# Substitutions in a minibinder against a bacterial DUF2007 domain-containing protein

Target sequence: MNKKIKELNSDIEALRIREILESNNIPHIIRSFHDSSYDGIFQNQLGWGVLEADEKDVAEILELLKDL

Starting binder sequence: EEEDLEEDARDQPIIEALKPILNYLFSLLEAIQRAFRRIAEATGSPEILEAEEAFLEPRLRPVLRLQRILLRLLKRRRERRRRREERERRRRQ

Here is the predicted structure of the unmutated complex.
């Protein structure tokens, strides 16, 4: 089951986190609210996006992000 | 085990220097992006968003490469820690 781990404030933060997780071979999903076909609808209600991953990986992801 | 300790001592100051450098560089790029976006919004000019991309894209790549170096050092440090913990666990049995 995928869980929301962190709200992302920019595509720069998303790229930074993608590199961290890919370097450690951890499956993940980054969802952007500003690059979708609904961009105008979400513009005033949502941040840039969210990081999600399988529940089994959440603890490892949080540890990696904290170690930085 | 002695080589692991020597590698920890060599790598630790590099890790401690790279962390604040990378945190600063990512924060700076994010602040620049926000400034471009505020100017584009205030002026209604799509050319500002094009300038943002042209400025940020080539500068982001080397910062990500520098991050990769830190990630390699951190991965090696985690592997050394795991080996040490495993050895200690076996000695207790």
């Amino acid at each position: 089951m995928n869980k929301k781990i962190k709200e992302l404030n920019s595509d720069i933060e998303a790229l930074r986190i993608r590199e961290i997780l890919e370097s450690n071979n951890i499956p993940h999903i980054i969802r952007s609210f500003h690059d979708s076909s609904y961009d105008g609808i979400f513009q005033n209600q949502l941040g840039w996006g969210v990081l999600e991953a399988d529940e089994k990986d959440v603890a490892e992801i949080l540890e990696l992000l904290k170690d930085l | 085990e002695e080589e692991d300790l020597e590698e920890d001592a060599r790598d630790q100051p590099i890790i401690e220097a790279l962390k604040p450098i990378l945190n600063y560089l990512f924060s700076l790029l994010e602040a620049i992006q926000r400034a471009f976006r505020r100017i584009a919004e205030a002026t209604g000019s799509p050319e500002i968003l094009e300038a943002e991309e042209a400025f940020l894209e080539p500068r982001l790549r080397p910062v990500l490469r520098l991050q990769r170096i830190l990630l390699r050092l951190l991965k090696r440090r985690r592997e050394r820690r795991r080996r040490r913990e495993e050895r200690e666990r076996r000695r207790r049995q």

All structures and effects on binding described here were predicted computationally, and none was measured.

## Design 1: p.Phe26His/p.Lys75His

Binder Phe26, in helix 1, rested against target Arg16, while binder Lys75, in helix 2, had no stable partner. The predicted effect of replacing both with histidine was strongly negative. His26 still met target Arg16 and His75 grazed target Asn24, but binder Gln67 left target Ile20. Neither substitution could be blamed individually.

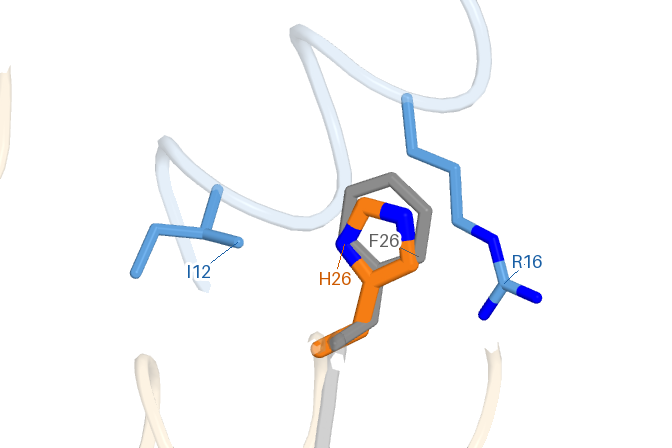
p.Phe26His beside target Ile12 and Arg16, with the old side chain in gray, the new one in orange and target residues in blue. Dashes in these pictures mark polar contacts in a single prediction; only those that persist from model to model count as bonds in the text.

## Design 2: p.Leu56Glu/p.Leu74Glu

Both leucines lay in binder helix 2, Leu56 brushing target Ile12 and Leu74 brushing target Asp67 and Leu68. The pair was predicted to be tolerated, and the starting design remained the running best. Neither glutamate held a contact, while binder Phe55 and Glu57 reached target Ile12 and Leu15, respectively. The leucines had probably contributed little.

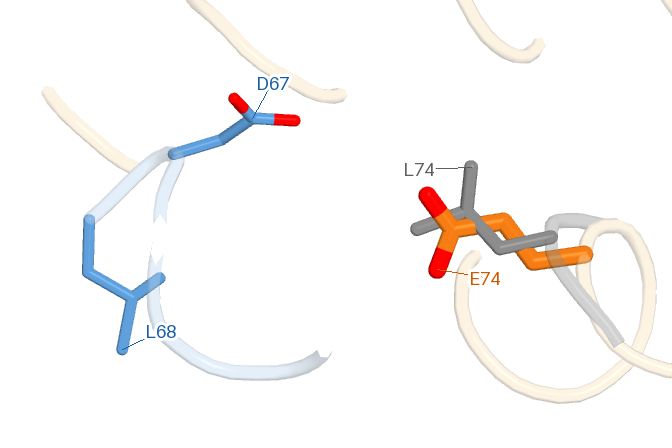
p.Leu74Glu near target Asp67 and Leu68.

## Design 3: p.Phe26Asp/p.Leu74His

These substitutions replaced the binder's ring on target Arg16 and its leucine skimming target Asp67 and Leu68. Together they were predicted to be severely damaging. Asp26 formed a salt bridge with target Arg16 and His74 hydrogen-bonded to the backbone of target Asp67, but binder Lys19 and Asn23 lost their hydrogen bonds. Charge pairing apparently could not compensate for the disruption.

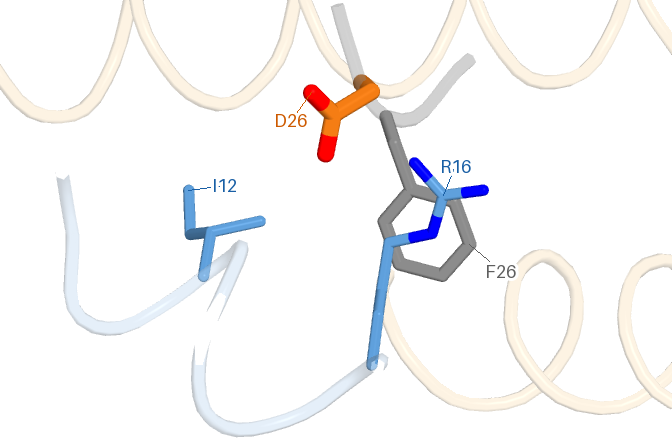
p.Phe26Asp with target Ile12 and Arg16.

## Design 4: p.Phe26Met/p.Leu60Tyr

Binder Phe26 lay on target Arg16, and Leu60, in helix 2, lightly touched target Ile12 and Leu15. The predicted effect was strongly negative. The binder could not be placed reliably, so no contacts were available to explain the result.

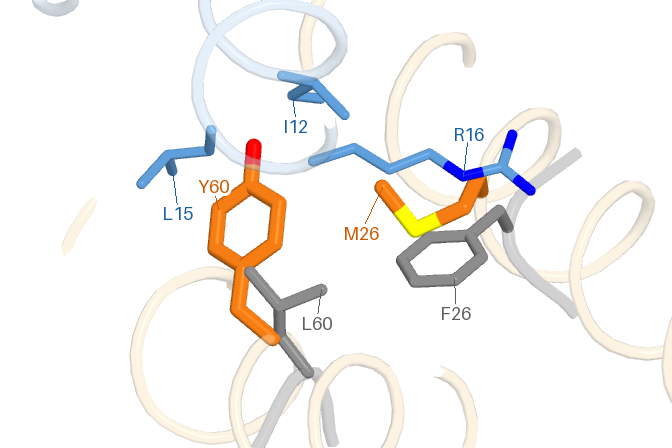
p.Phe26Met/p.Leu60Tyr with target Ile12, Leu15 and Arg16.

## Design 5: p.Leu22Ala

Leu22, in binder helix 1, only grazed target Arg16. Shortening it had an essentially neutral predicted effect and was not carried forward. Alanine kept the faint contact, and binder Leu70 reached target Leu68, suggesting that bulk at position 22 mattered little.

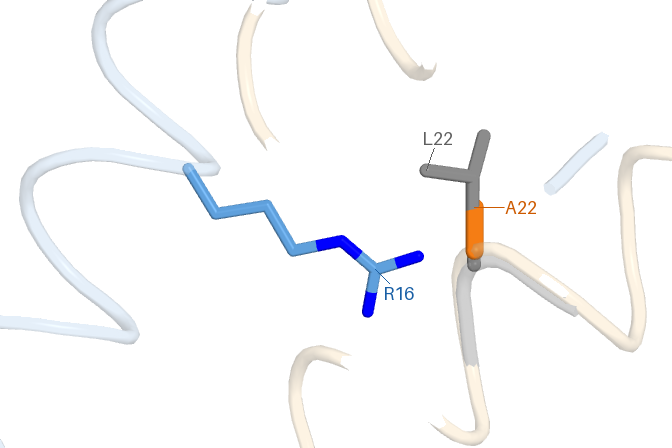
p.Leu22Ala near target Arg16.

## Design 6: p.Lys19Gln/p.Phe26Leu

In binder helix 1, Lys19 hydrogen-bonded to the backbone of target Asp67, and Phe26 covered target Arg16. Changing both was predicted to be highly damaging. The arrangement of the complex became too uncertain to assign contacts or a cause.

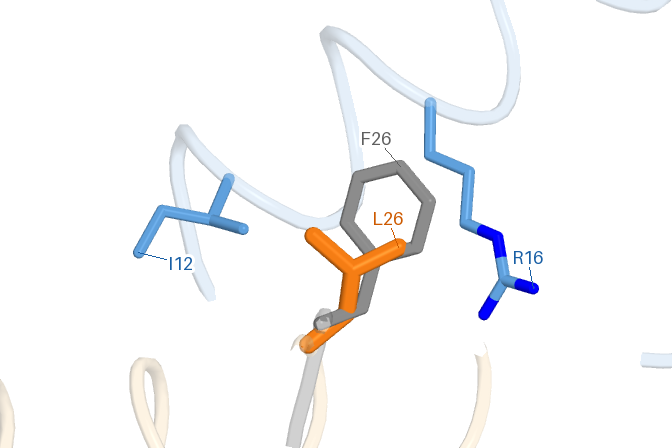
p.Phe26Leu, from the paired substitution, with target Ile12 and Arg16.

## Design 7: p.Phe26Leu

Here binder Phe26, the partner of target Arg16, was replaced alone. The predicted effect was strongly negative, although leucine still packed against the arginine. Hydrophobicity alone therefore seemed insufficient. A flat phenyl ring can lie along an arginine and attract its positive charge, which a branched aliphatic chain cannot do as well.

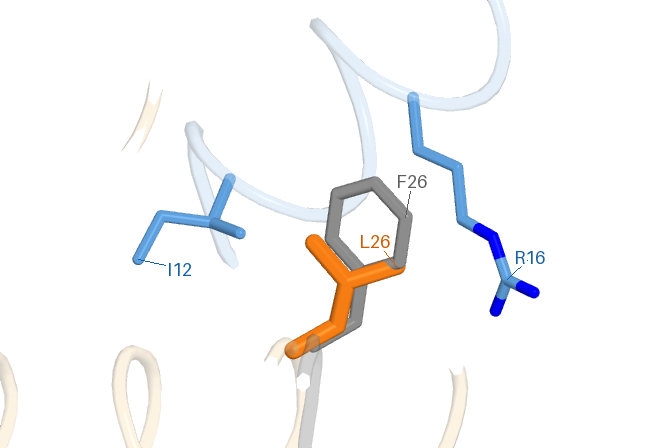
p.Phe26Leu alone, with target Ile12 and Arg16.

## Design 8: p.Gln67Glu

Gln67, in binder helix 2, hydrogen-bonded to the backbone and side chain of target Arg16 and rested on target Ile20. The substitution was predicted to be damaging, leaving the starting design as the running best. Glutamate gained a salt bridge to target Arg16 but lost the backbone bond and the Ile20 contact. A neutral amide, which can donate hydrogen bonds as well as accept them, probably suited this site better.

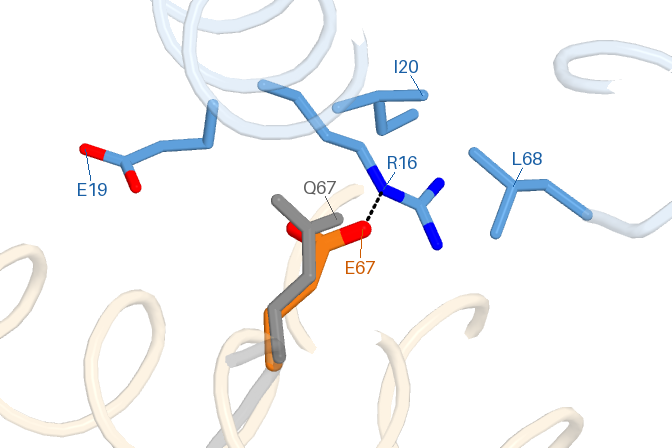
p.Gln67Glu among target Arg16, Glu19, Ile20 and Leu68.

## Design 9: p.Leu74Val

Binder Leu74 made only glancing contact with target Asp67 and Leu68. Valine was predicted to be tolerated but was not retained. It sat more closely against both residues, while binder Arg78 exchanged its hydrogen bond to target Asn24 for a salt bridge to target Glu60. The gains and losses may have cancelled.

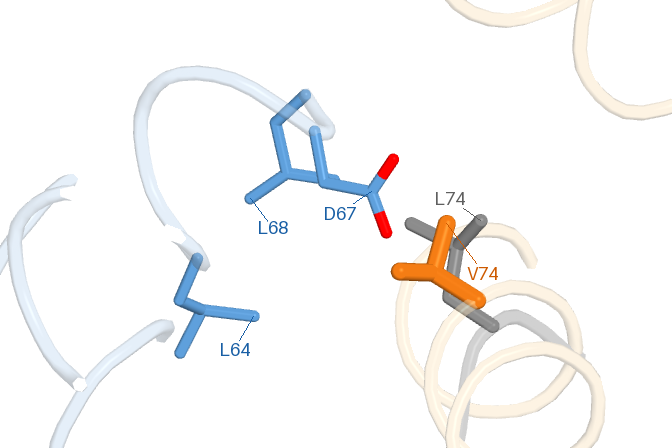
p.Leu74Val near target Leu64, Asp67 and Leu68.

## Design 10: p.Leu71Ala

Leu71, in binder helix 2, pressed against target Glu19 and Ile20. Its truncation was predicted to be advantageous, and this design became the running best. Alanine only skimmed target Glu19, Ile20, Ser23 and Asn24, and binder Gln67 lost its backbone bond to target Arg16. However, binder Leu60 and Leu64 now packed on target Ile12 and Leu15, respectively. Removing the leucine may have let helix 2 settle better along the target.

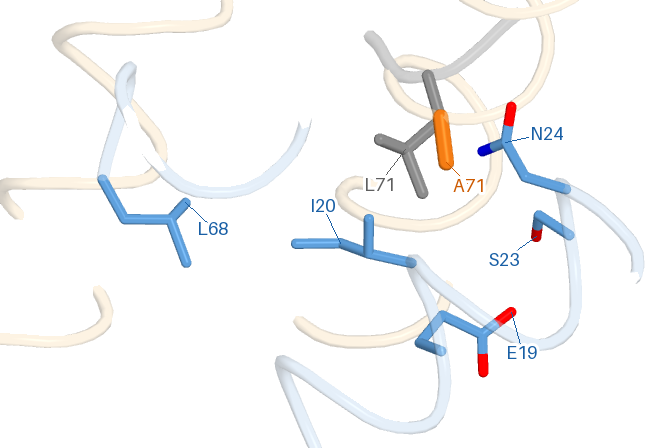
p.Leu71Ala facing target Glu19, Ile20, Ser23, Asn24 and Leu68.

## Design 11: p.Lys19Phe/p.Lys75His

In the new running best, binder Lys19 formed a salt bridge with target Asp67, and binder Lys75 lay against target Asn24. The predicted effect was positive, and both substitutions joined Ala71 in the running best. Phe19 packed on target Asp67 without the salt bridge, His75 added a backbone hydrogen bond with target Asn24, and binder Leu74 reached target Leu64. Closer packing around these target loops may have helped, but neither substitution was tested alone.

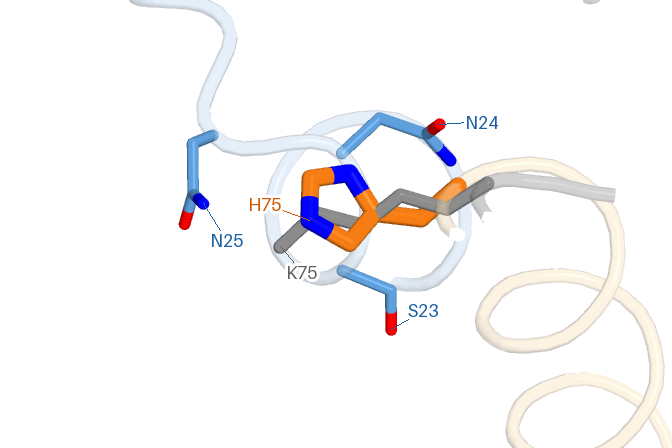
p.Lys75His beside target Ser23, Asn24 and Asn25.

## Design 12: p.Leu22Glu/p.Gln33Phe

In binder helix 1, Leu22 brushed target Arg16, while Gln33 hydrogen-bonded to target Asp11 and touched target Ile12. This combination was predicted to be severely damaging. Glu22 stayed marginal, Phe33 kept only the Ile12 contact, and binder Leu60 and Leu64 lost their packing. The missing hydrogen bond was a plausible cause, although the glutamate could also have contributed.

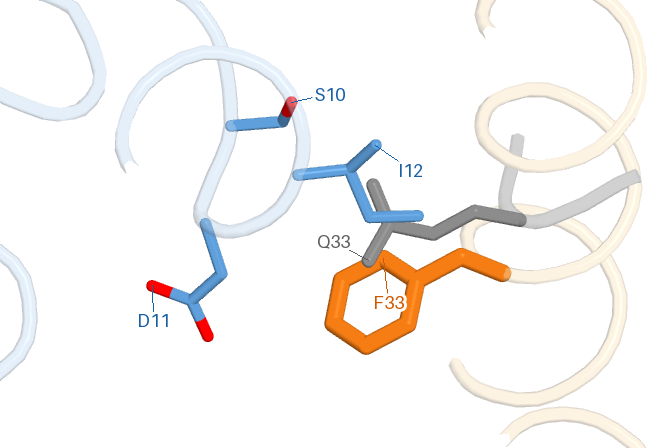
p.Gln33Phe beside target Ser10, Asp11 and Ile12.

## Design 13: p.Leu74Tyr

Binder Leu74 now rested on target Leu64. The predicted effect of tyrosine was negative. It preserved that contact, but binder Ala71 lost target Ile20 and Asn24, and binder Gln67 lost target Glu19. The larger ring may have displaced this stretch of helix 2.

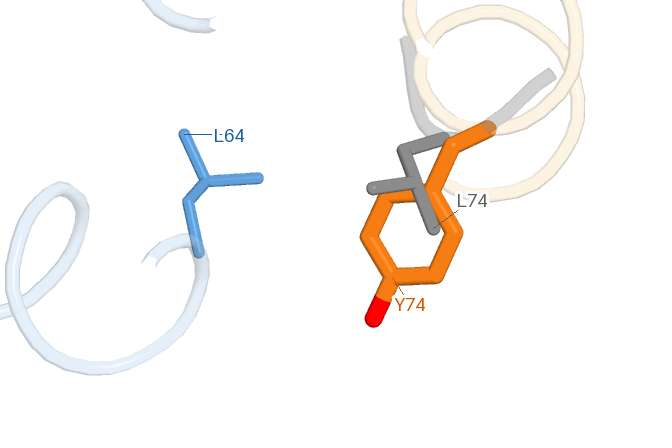
p.Leu74Tyr against target Leu64.

## Design 14: p.Ala71Leu

In the running best, binder Ala71 touched target Ile20 and shared a backbone hydrogen bond with target Asn24. Restoring leucine was predicted to be damaging. It contacted target Glu19, Ile20 and Ser23, but the Asn24 bond disappeared, as did the packing of binder Leu60 and Leu64. This mirrored design 10 and supported the inference that leucine here hindered the seating of helix 2.

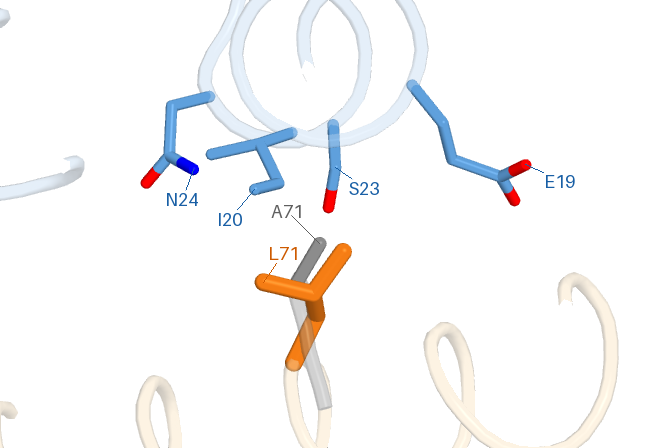
p.Ala71Leu facing target Glu19, Ile20, Ser23 and Asn24.

## Design 15: p.Phe26Tyr/p.Leu60Trp

Binder Phe26 spanned target Ile12 and Arg16, and binder Leu60 also met Ile12. Enlarging both had a strongly negative predicted effect. Tyr26 kept both partners, but Trp60 shifted to target Leu15, and binder Leu74 left target Leu64. Crowding was a possible explanation, though the design could not show whether tyrosine alone would be acceptable.

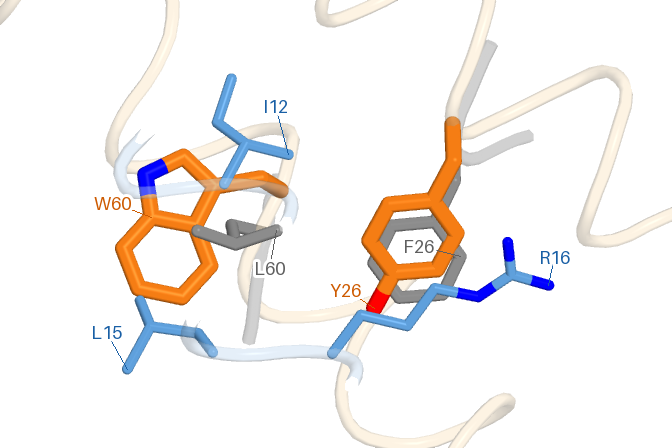
p.Phe26Tyr/p.Leu60Trp with target Ile12, Leu15 and Arg16.

## Design 16: p.Ala71Gln/p.Arg82Gln

In binder helix 2, Ala71 adjoined target Ile20 and Asn24, and Arg82 formed a salt bridge with target Glu60. The pair was predicted to be tolerated, and the running best was unchanged. Gln82 had no stable partner, whereas Gln71 touched target Ile20 and Ser23 and hydrogen-bonded to Asn24. Position 71 thus seemed able to accommodate a longer side chain that matched its partly polar surroundings.

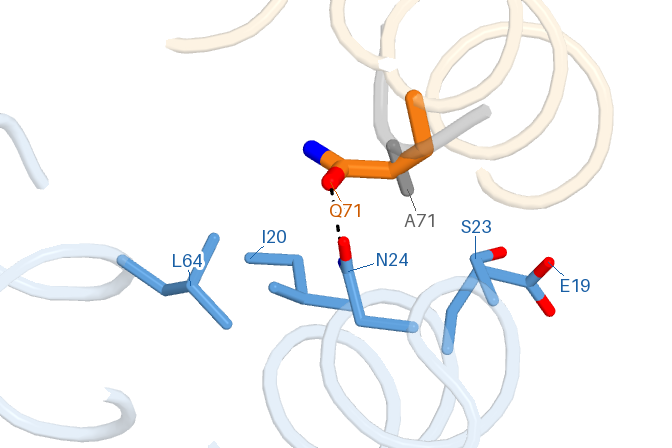
p.Ala71Gln among target Glu19, Ile20, Ser23, Asn24 and Leu64.

## The final design and the target's preferences

The best design overall was design 11, carrying p.Lys19Phe/p.Leu71Ala/p.Lys75His. It was predicted to be far better than the starting binder, with a confidently modelled interface.

Final binder sequence: EEEDLEEDARDQPIIEALFPILNYLFSLLEAIQRAFRRIAEATGSPEILEAEEAFLEPRLRPVLRLQRILARLLHRRRERRRRREERERRRRQ

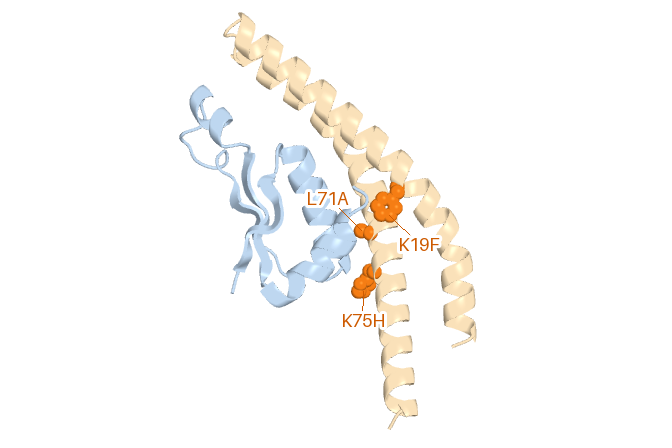
The final complex, with the target in pale blue, the binder in pale orange and side chains that differ from the start as orange spheres.

The predictions favored phenylalanine at binder position 26, over target Ile12 and Arg16, and neutral glutamine at 67, against target Arg16, Glu19 and Ile20. At binder position 71 they preferred alanine to leucine, with glutamine tolerated in a paired substitution. Binder Phe19 and His75, beside target Asp67 and Asn24, were favored as a pair.

Other contacts supported the modelled interface but were not tested individually. Binder Leu60 and Leu64 covered target Ile12 and Leu15. Binder Asn23, Glu30 and Gln33 hydrogen-bonded to target Arg16, Ser10 and Asp11, respectively, while binder Arg68 paired with target Glu19 and binder Arg78 with target Glu60. Bulk at binder position 22 and the salt bridge from binder Arg82 appeared dispensable.

The predictions argued against replacing binder Phe26, against leucine at 71 or tyrosine at 74, and, less certainly, against aromatic residues at 33 and 60. Both designs that placed an acid in a salt bridge with target Arg16 fared worse, so packing and neutral hydrogen bonds appeared to suit that residue better than charge pairing.